The target is a bacterial arsenate reductase (glutaredoxin): MSDRIVVWHNPRCSKSRNGIKYLDEKGVEYEIRRYLDEPPTVEELKTVLKKLGMSPRELMRTKEAIYRELGLKEVTEDEKLIEAMAEHPRLIERPIVIRGEKAVVARPENRIDEIL

The starting design is a 93-residue minibinder: SLKRQVEKAYRQSKGLYREARRALRRADRRKRKELKEHFDDEFMDMEDDVERLLKKLKERMRRGEREEARRYYELLKREYKRLERFRKWLRRQ

Co-folded model of the target and the binder:
């Protein structure tokens, strides 16, 4: 159970699809989380950020229009950045591959090797 | 190799421009917004890929592999600007 692999996946994103293809080629079982359809909660994001070892801003897609519109570049409070990602999941970098207490952003997809 | 990565990125961006233009030309008004968002997303990823390669090329120049690395650096600097201009064009569609 704790070693189950979950992928936060955007099927419209080629990088995210490459991550899935990599897992398939390794013969690894995984579950798909379509995080754009089922946005993560603030608590889920805090957990994932801890597993990733990343700051909230490091996980954000800062070129998104909503990033600029919300003035997030000027925001210094991590909690507010996390709330923004929960409200606007397009801000979340993908794919995220989660296994137990570890996670990676699979860009490139062979970073998955770090947690297998 | 870094040369192969640069060439691959260049080919991918060229294909992406062509794909985006074709899809938007054929889309009706309802699909146009969805396609613009999709391609904006793909072009953001392409910009990230080019930025990563520019960083690697800059490091190689510091380590003394200047001639070849400089040529690819200048190529990708121009491609980065082209990607930015294309995203601007995309928003106008």

The site is rich in positive charge, with the target's Arg12, Lys15, Arg61, Lys63, Arg94 and Arg107 alongside its acidic Glu64 and Glu93. The binder's second helix meets it with salt bridges from Glu34, Asp41, Asp45, Asp48, Asp49 and Glu51.

Each variant changes the best design so far, called the template. All structures and shifts in binding are computed predictions, untested by experiment.

## Variant 1

Q: What does D41P/E42W/D45L do?

A: The variant is predicted to bind far more weakly. In the template, Asp41 pairs with target Arg61 and Arg94, Asp45 with target Arg94 and Arg107, and Glu42 hydrogen-bonds to target Ser14. No reliable pose emerges, plausibly because three acids vanish and proline strains the helix.

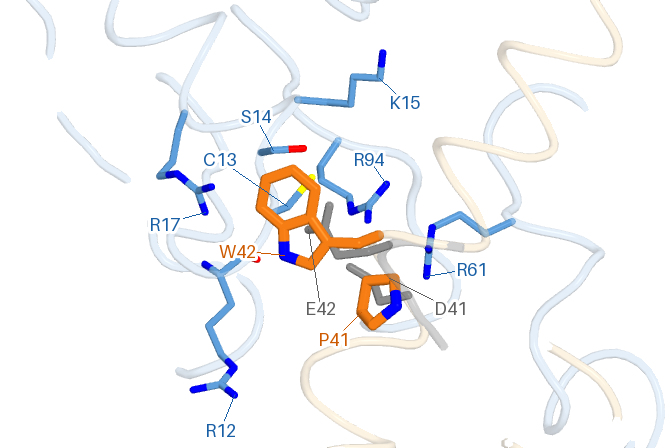
E42W and D41P overlaid on the template's pose near target Ser14, Arg61 and Arg94, with old side chains gray, new ones orange and target residues blue. These views use one predicted model apiece and draw its polar contacts as dashes; only those that persist from model to model count as bonds in the text.

## Variant 2

Q: How does M44R/E47K/D49Q fare?

A: Predicted binding is much weaker, with no trustworthy placement. The template's Met44 and Glu47 rest against target Lys63, while its Asp49 pairs with target Lys15. Removing two acids and adding two bases probably sets the helix against this positive surface.

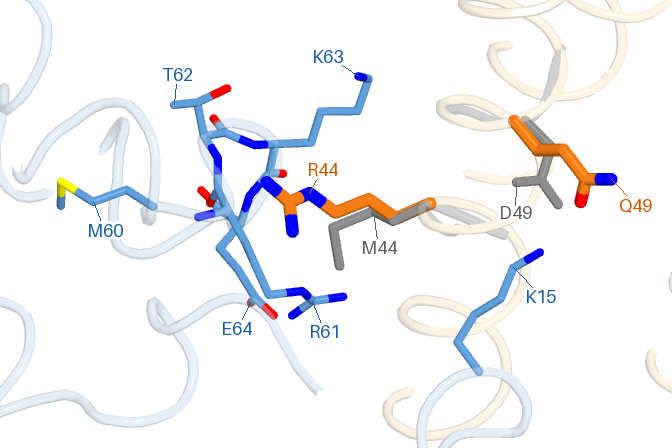
M44R and D49Q on the template's pose, near target Lys15, Lys63 and Glu64.

## Variant 3

Q: What about E34W/H38Y/R87K?

A: It is predicted to bind far more weakly. Binder Glu34 gives up its salt bridge to target Arg12, which binder His38 only grazes, and the helix 3 arginine that hydrogen-bonds to target Lys63's backbone is replaced. The pose is uncertain, and no single change can be blamed.

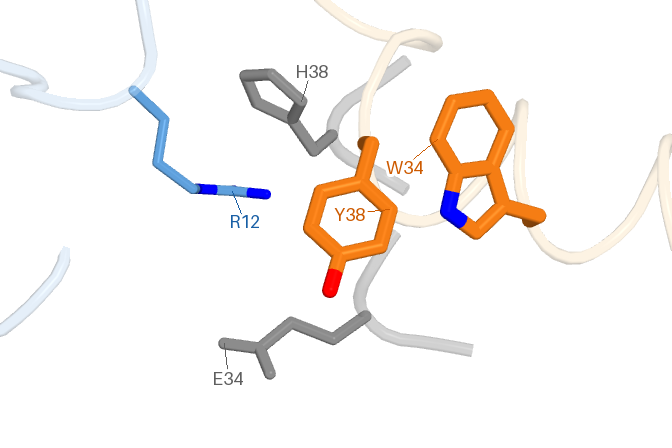
H38Y and E34W beside target Arg12.

## Variant 4

Q: What happens with D45K alone?

A: Modelled binding weakens sharply, leaving no dependable pose. Binder Asp45 bridges target Arg94 and Arg107. Lysine might suit the target's nearby Glu93, but repulsion from two arginines likely outweighs that.

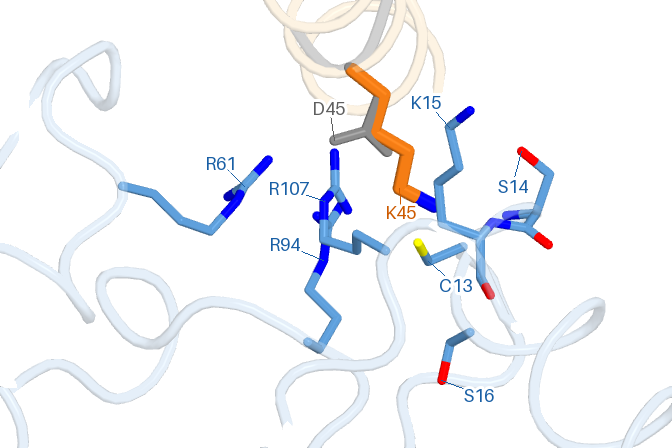
D45K on the template's pose, near target Lys15, Arg94 and Arg107.

## Variant 5

Q: Does E51Y make a difference?

A: Yes, the variant is predicted to bind far more weakly. Binder Glu51 pairs with target Lys63, whereas tyrosine finds no lasting partner. Binder Glu47 picks up that lysine, but binder Asp48 loses target Arg107, so the net loss of charge pairing may be responsible.

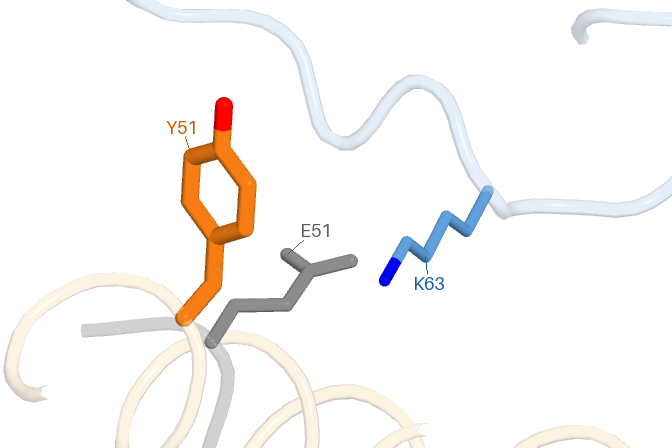
E51Y beside target Lys63.

## Variant 6

Q: Where does D41L/D48Q/R87Q lead?

A: To much weaker predicted binding and an unresolved pose. Binder Asp41 and Asp48 between them engage target Arg61, Arg94, Lys63 and Arg107. Neutral replacements cannot make those salt bridges, a likely cost, though replacing binder Arg87 may contribute.

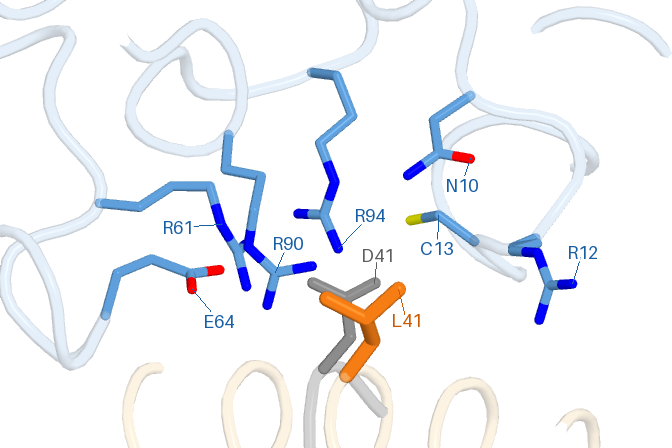
D41L near target Arg61, Glu64 and Arg94.

## Variant 7

Q: What comes of H38W/M44D/D45W?

A: This variant is expected to bind far more weakly and cannot be placed reliably. Bulky tryptophan replaces the binder's arginine-binding Asp45, and an acid lands where its Met44 touches target Glu64. Either could hurt, as could the larger ring at binder position 38.

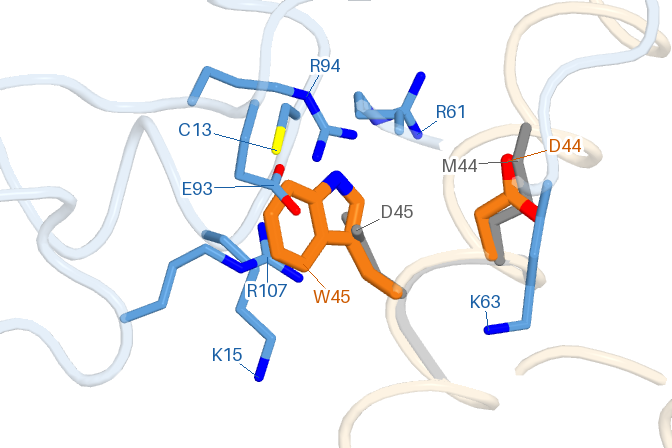
D45W and M44D on the template's pose, near target Lys63, Arg94 and Arg107.

## Variant 8

Q: What is the effect of D48K?

A: Computed binding is far weaker, with no credible pose. Binder Asp48 forms salt bridges with target Lys63 and Arg107, so reversing its charge presumably turns attraction into repulsion.

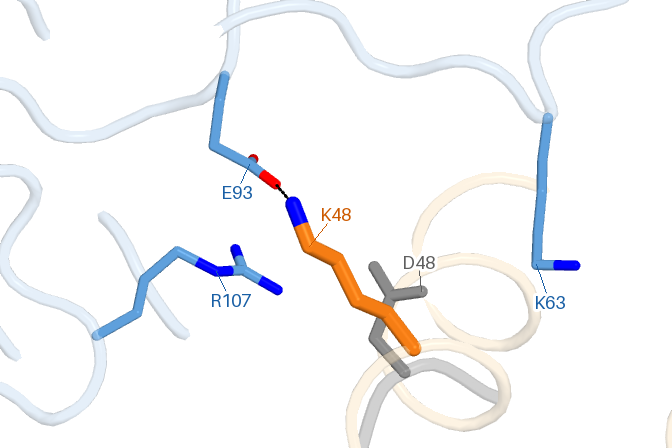
D48K near target Lys63, Glu93 and Arg107.

## Variant 9

Q: And E47W?

A: It is predicted to bind much more weakly. Binder Glu47 lies against target Lys63. Tryptophan may crowd that spot or remove useful negative charge, but there is no reliable pose to tell which.

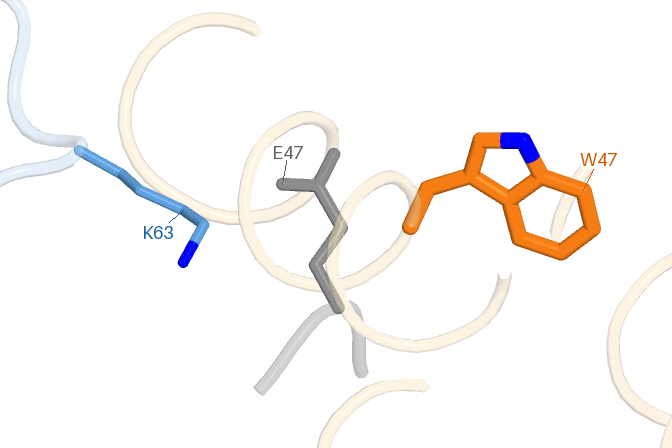
E47W on the template's pose, beside target Lys63.

## Variant 10

Q: How does M44I fare?

A: The variant is predicted to bind more tightly and becomes the template. Isoleucine keeps methionine's packing against target Lys63 and Glu64 and adds target Arg61, suggesting that a compact, branched hydrophobe fits their carbon stems well. Binder Arg91 takes over from Arg87 in bonding to target Lys63's backbone, while binder Asp48 loses its bridge to target Arg107.

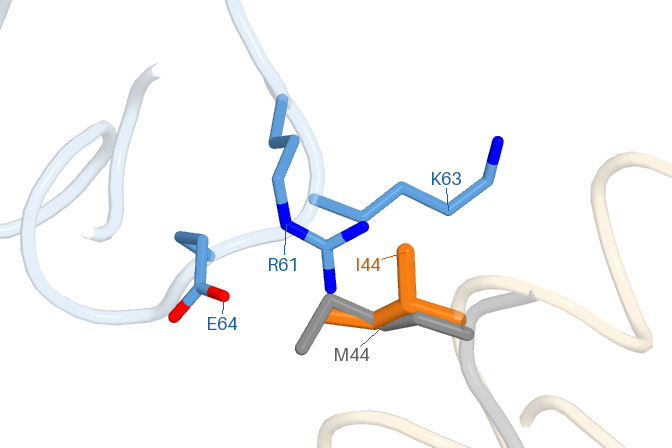
M44I among target Arg61, Lys63 and Glu64.

## Variant 11

Q: What does Y17L/H38F/L75W do?

A: Predicted binding tightens, and all three changes carry forward. The contacts do not explain why. Binder positions 17 (helix 1) and 75 (helix 3) have no lasting target contact before or after, position 38 still only brushes target Arg12, and binder Glu34 loses its hold on that arginine.

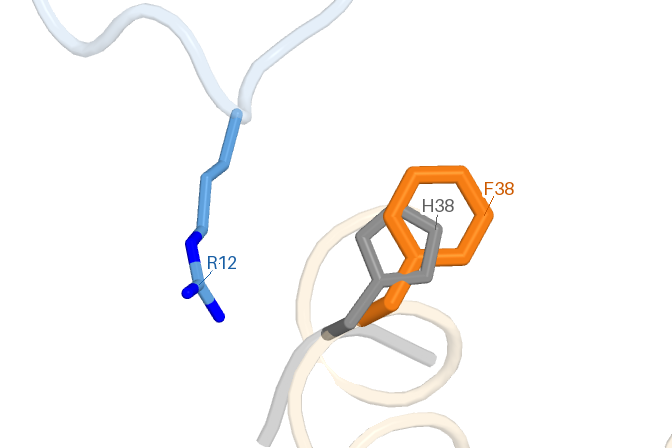
H38F beside target Arg12.

## Variant 12

Q: Does R82M matter?

A: Predicted binding is about the same, so the template stays. Neither arginine nor methionine at this helix 3 position consistently reaches the target in this pose.

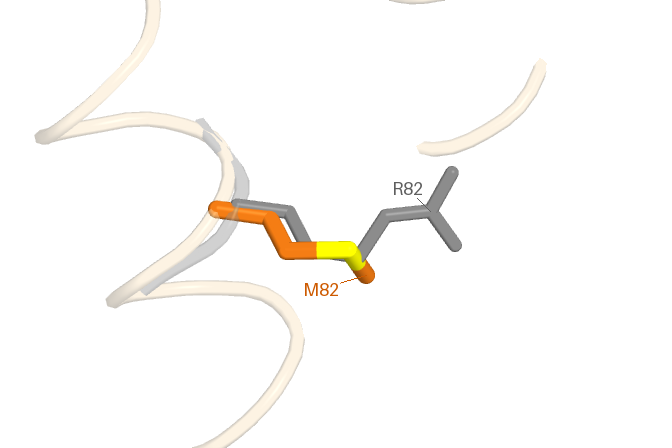
R82M, with no target residue close enough to draw.

## Variant 13

Q: What about W89F?

A: Modelled binding is essentially unchanged, and the change is dropped. Neither ring makes steady contact with the target from this spot near the end of helix 3.

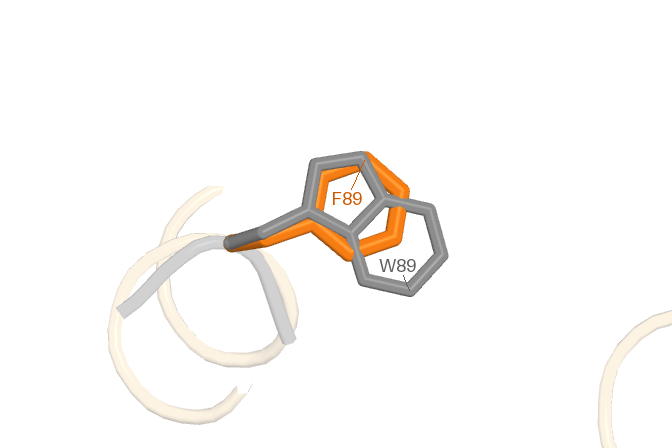
W89F, with no target residue within drawing range.

## Variant 14

Q: What happens with L53A/R60A/R71S?

A: It is predicted to bind more tightly and becomes the template. None of the replaced residues steadily touches the target, nor do the new alanines, but binder Ser71 hydrogen-bonds to target Asn110.

The pose also shifts. Binder Asp41 trades target Arg61 for Arg12, gains a backbone hydrogen bond with target Arg94 and, like binder Asp40, escapes the like charge of target Glu64. On helix 3, binder Trp75 now lies against target Arg107 and Pro108. This reseating may explain the gain, though no single change can be credited.

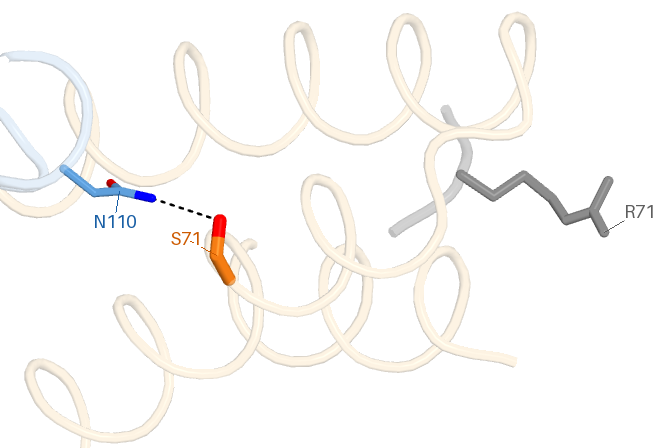
R71S beside target Asn110, with the old binder overlaid on the new pose.

## Variant 15

Q: How does D40F/I44K/Y72F compare?

A: Far weaker binding is predicted, without a dependable pose. The template's Asp40 has a backbone hydrogen bond with target Arg61, its Ile44 sits against target Lys63 and Glu64, and its Tyr72 against target Pro108. Putting lysine beside the target's lysine is one plausible culprit.

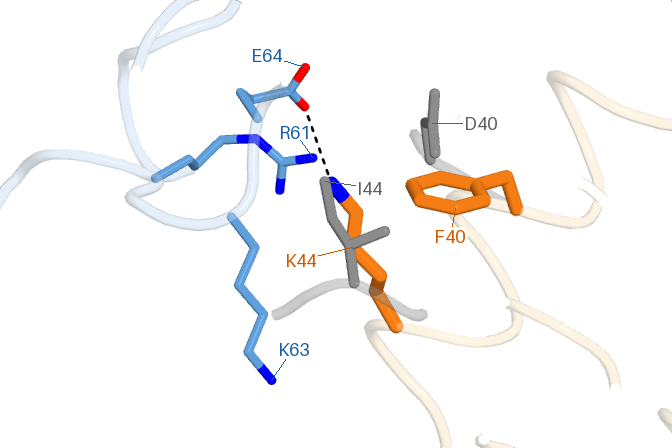
I44K and D40F near target Arg61, Lys63 and Glu64.

## Variant 16

Q: What comes of E42D/D45P/R78G?

A: The variant is expected to bind far more weakly, and its placement is uncertain. Binder Glu42 holds target Ser14 and Lys15, which a shorter acid may not reach. Proline removes binder Asp45's salt bridges, glycine removes binder Arg78's bridge to target Glu109, and both tend to destabilize helices.

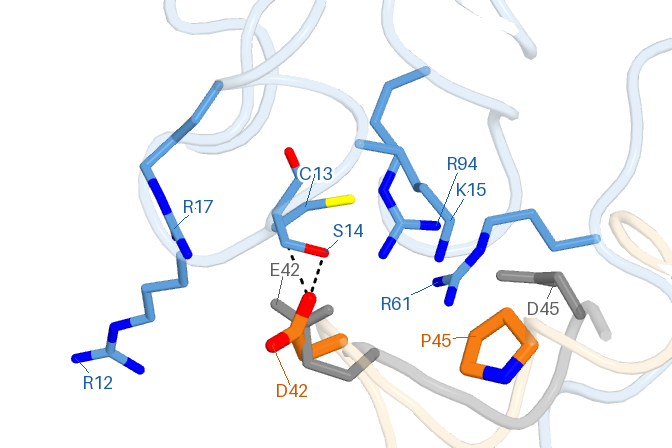
E42D and D45P near target Ser14, Lys15, Arg61 and Arg94.

## Variant 17

Q: Where does I44D/W75R/R82E lead?

A: Computed binding falls steeply, with no convincing pose. Two of the binder's packing residues take on a neighbor's charge: aspartate near target Glu64 and arginine near target Arg107. Both may be repelled, and binder Arg82, which now hydrogen-bonds to target Ser14, is lost too.

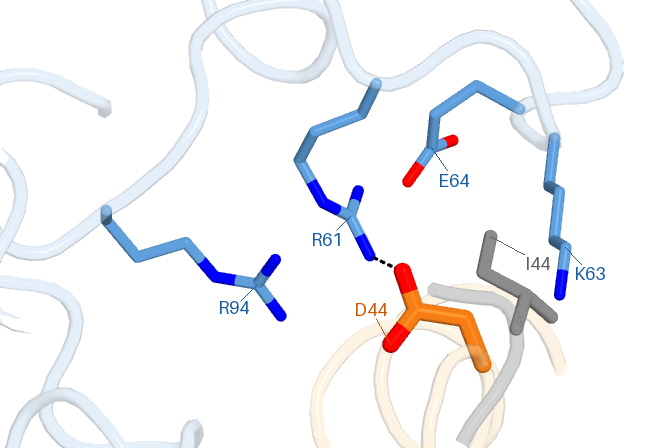
I44D near target Arg61, Lys63 and Glu64.

## Variant 18

Q: What is the effect of E47D/D48I/W75F?

A: It is predicted to bind more weakly. All three new side chains pack: Asp47 against target Lys63, Ile48 against target Arg61 and Lys63, and Phe75 against target Lys15, Arg107 and Pro108. That apparently fails to replace binder Asp48's hydrogen bond to target Thr62 and salt bridge to target Lys63, though the changes are not tested separately.

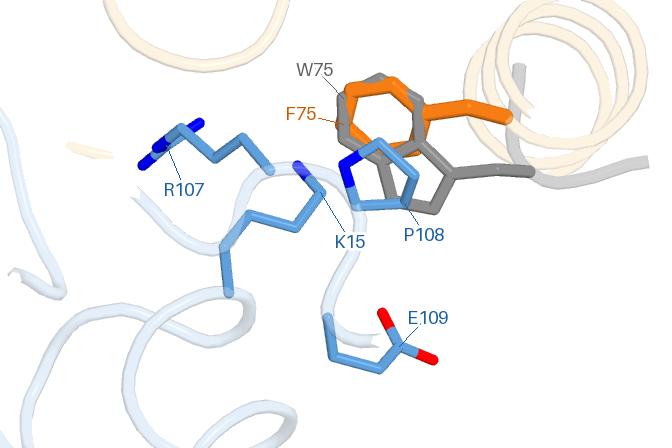
W75F near target Lys15, Arg107 and Pro108.

## Variant 19

Q: What does E42Y/D45E/R78Y do?

A: Predicted binding is far weaker, and the pose is unresolved. The tyrosines cannot keep the salt bridges to target Lys15 and Glu109. Binder Glu45 retains its charge, but may be too long to sit among target Arg61, Arg94 and Arg107.

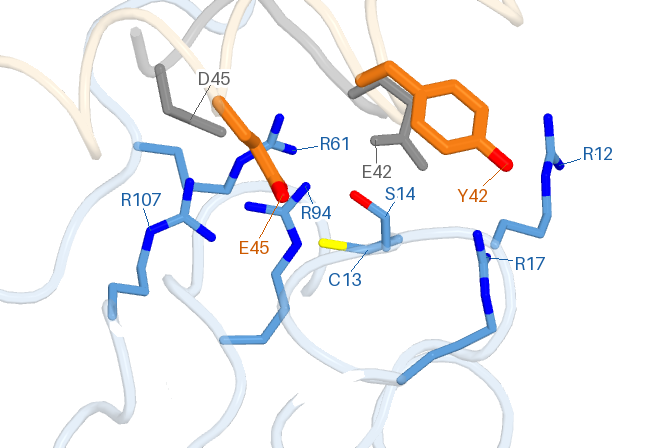
D45E and E42Y on the template's pose, near target Ser14, Arg61, Arg94 and Arg107.

## What the target wants

The best design is variant 14, which carries Y17L/H38F/M44I/L53A/R60A/R71S/L75W and is predicted to bind far more tightly than the start.

Its sequence is: SLKRQVEKAYRQSKGLLREARRALRRADRRKRKELKEFFDDEFIDMEDDVERALKKLKEAMRRGEREEARSYYEWLKREYKRLERFRKWLRRQ

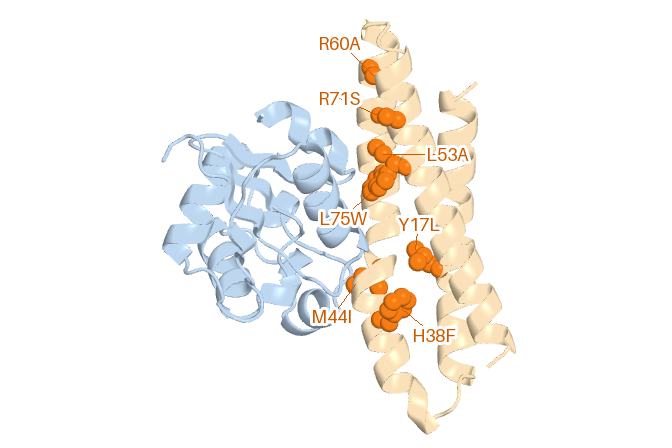
The final complex, with the target pale blue, the binder pale orange and side chains that differ from the start as orange spheres.

The predictions favor an acidic face on the binder's second helix: Asp41 for target Arg12, Glu42 for target Ser14 and Lys15, Asp45 for target Arg61, Arg94 and Arg107, Asp48 for target Thr62 and Lys63, and Asp49 for target Arg107. Amid these acids, binder position 44 does best with hydrophobic isoleucine.

In the favored pose, helix 3 adds a second surface. The binder's aromatic Tyr72 and Trp75 cover target Pro108, its small polar Ser71 meets target Asn110, and its Arg78 and Glu79 pair with target Glu109 and Lys15, respectively.

The predictions argue most directly against lysine at binder positions 45 and 48 and, in the starting pose, large aromatics at 47 and 51. Combined changes also suggest avoiding charge at 44, proline within the binding helix, and trading the central salt bridges for hydrophobic packing.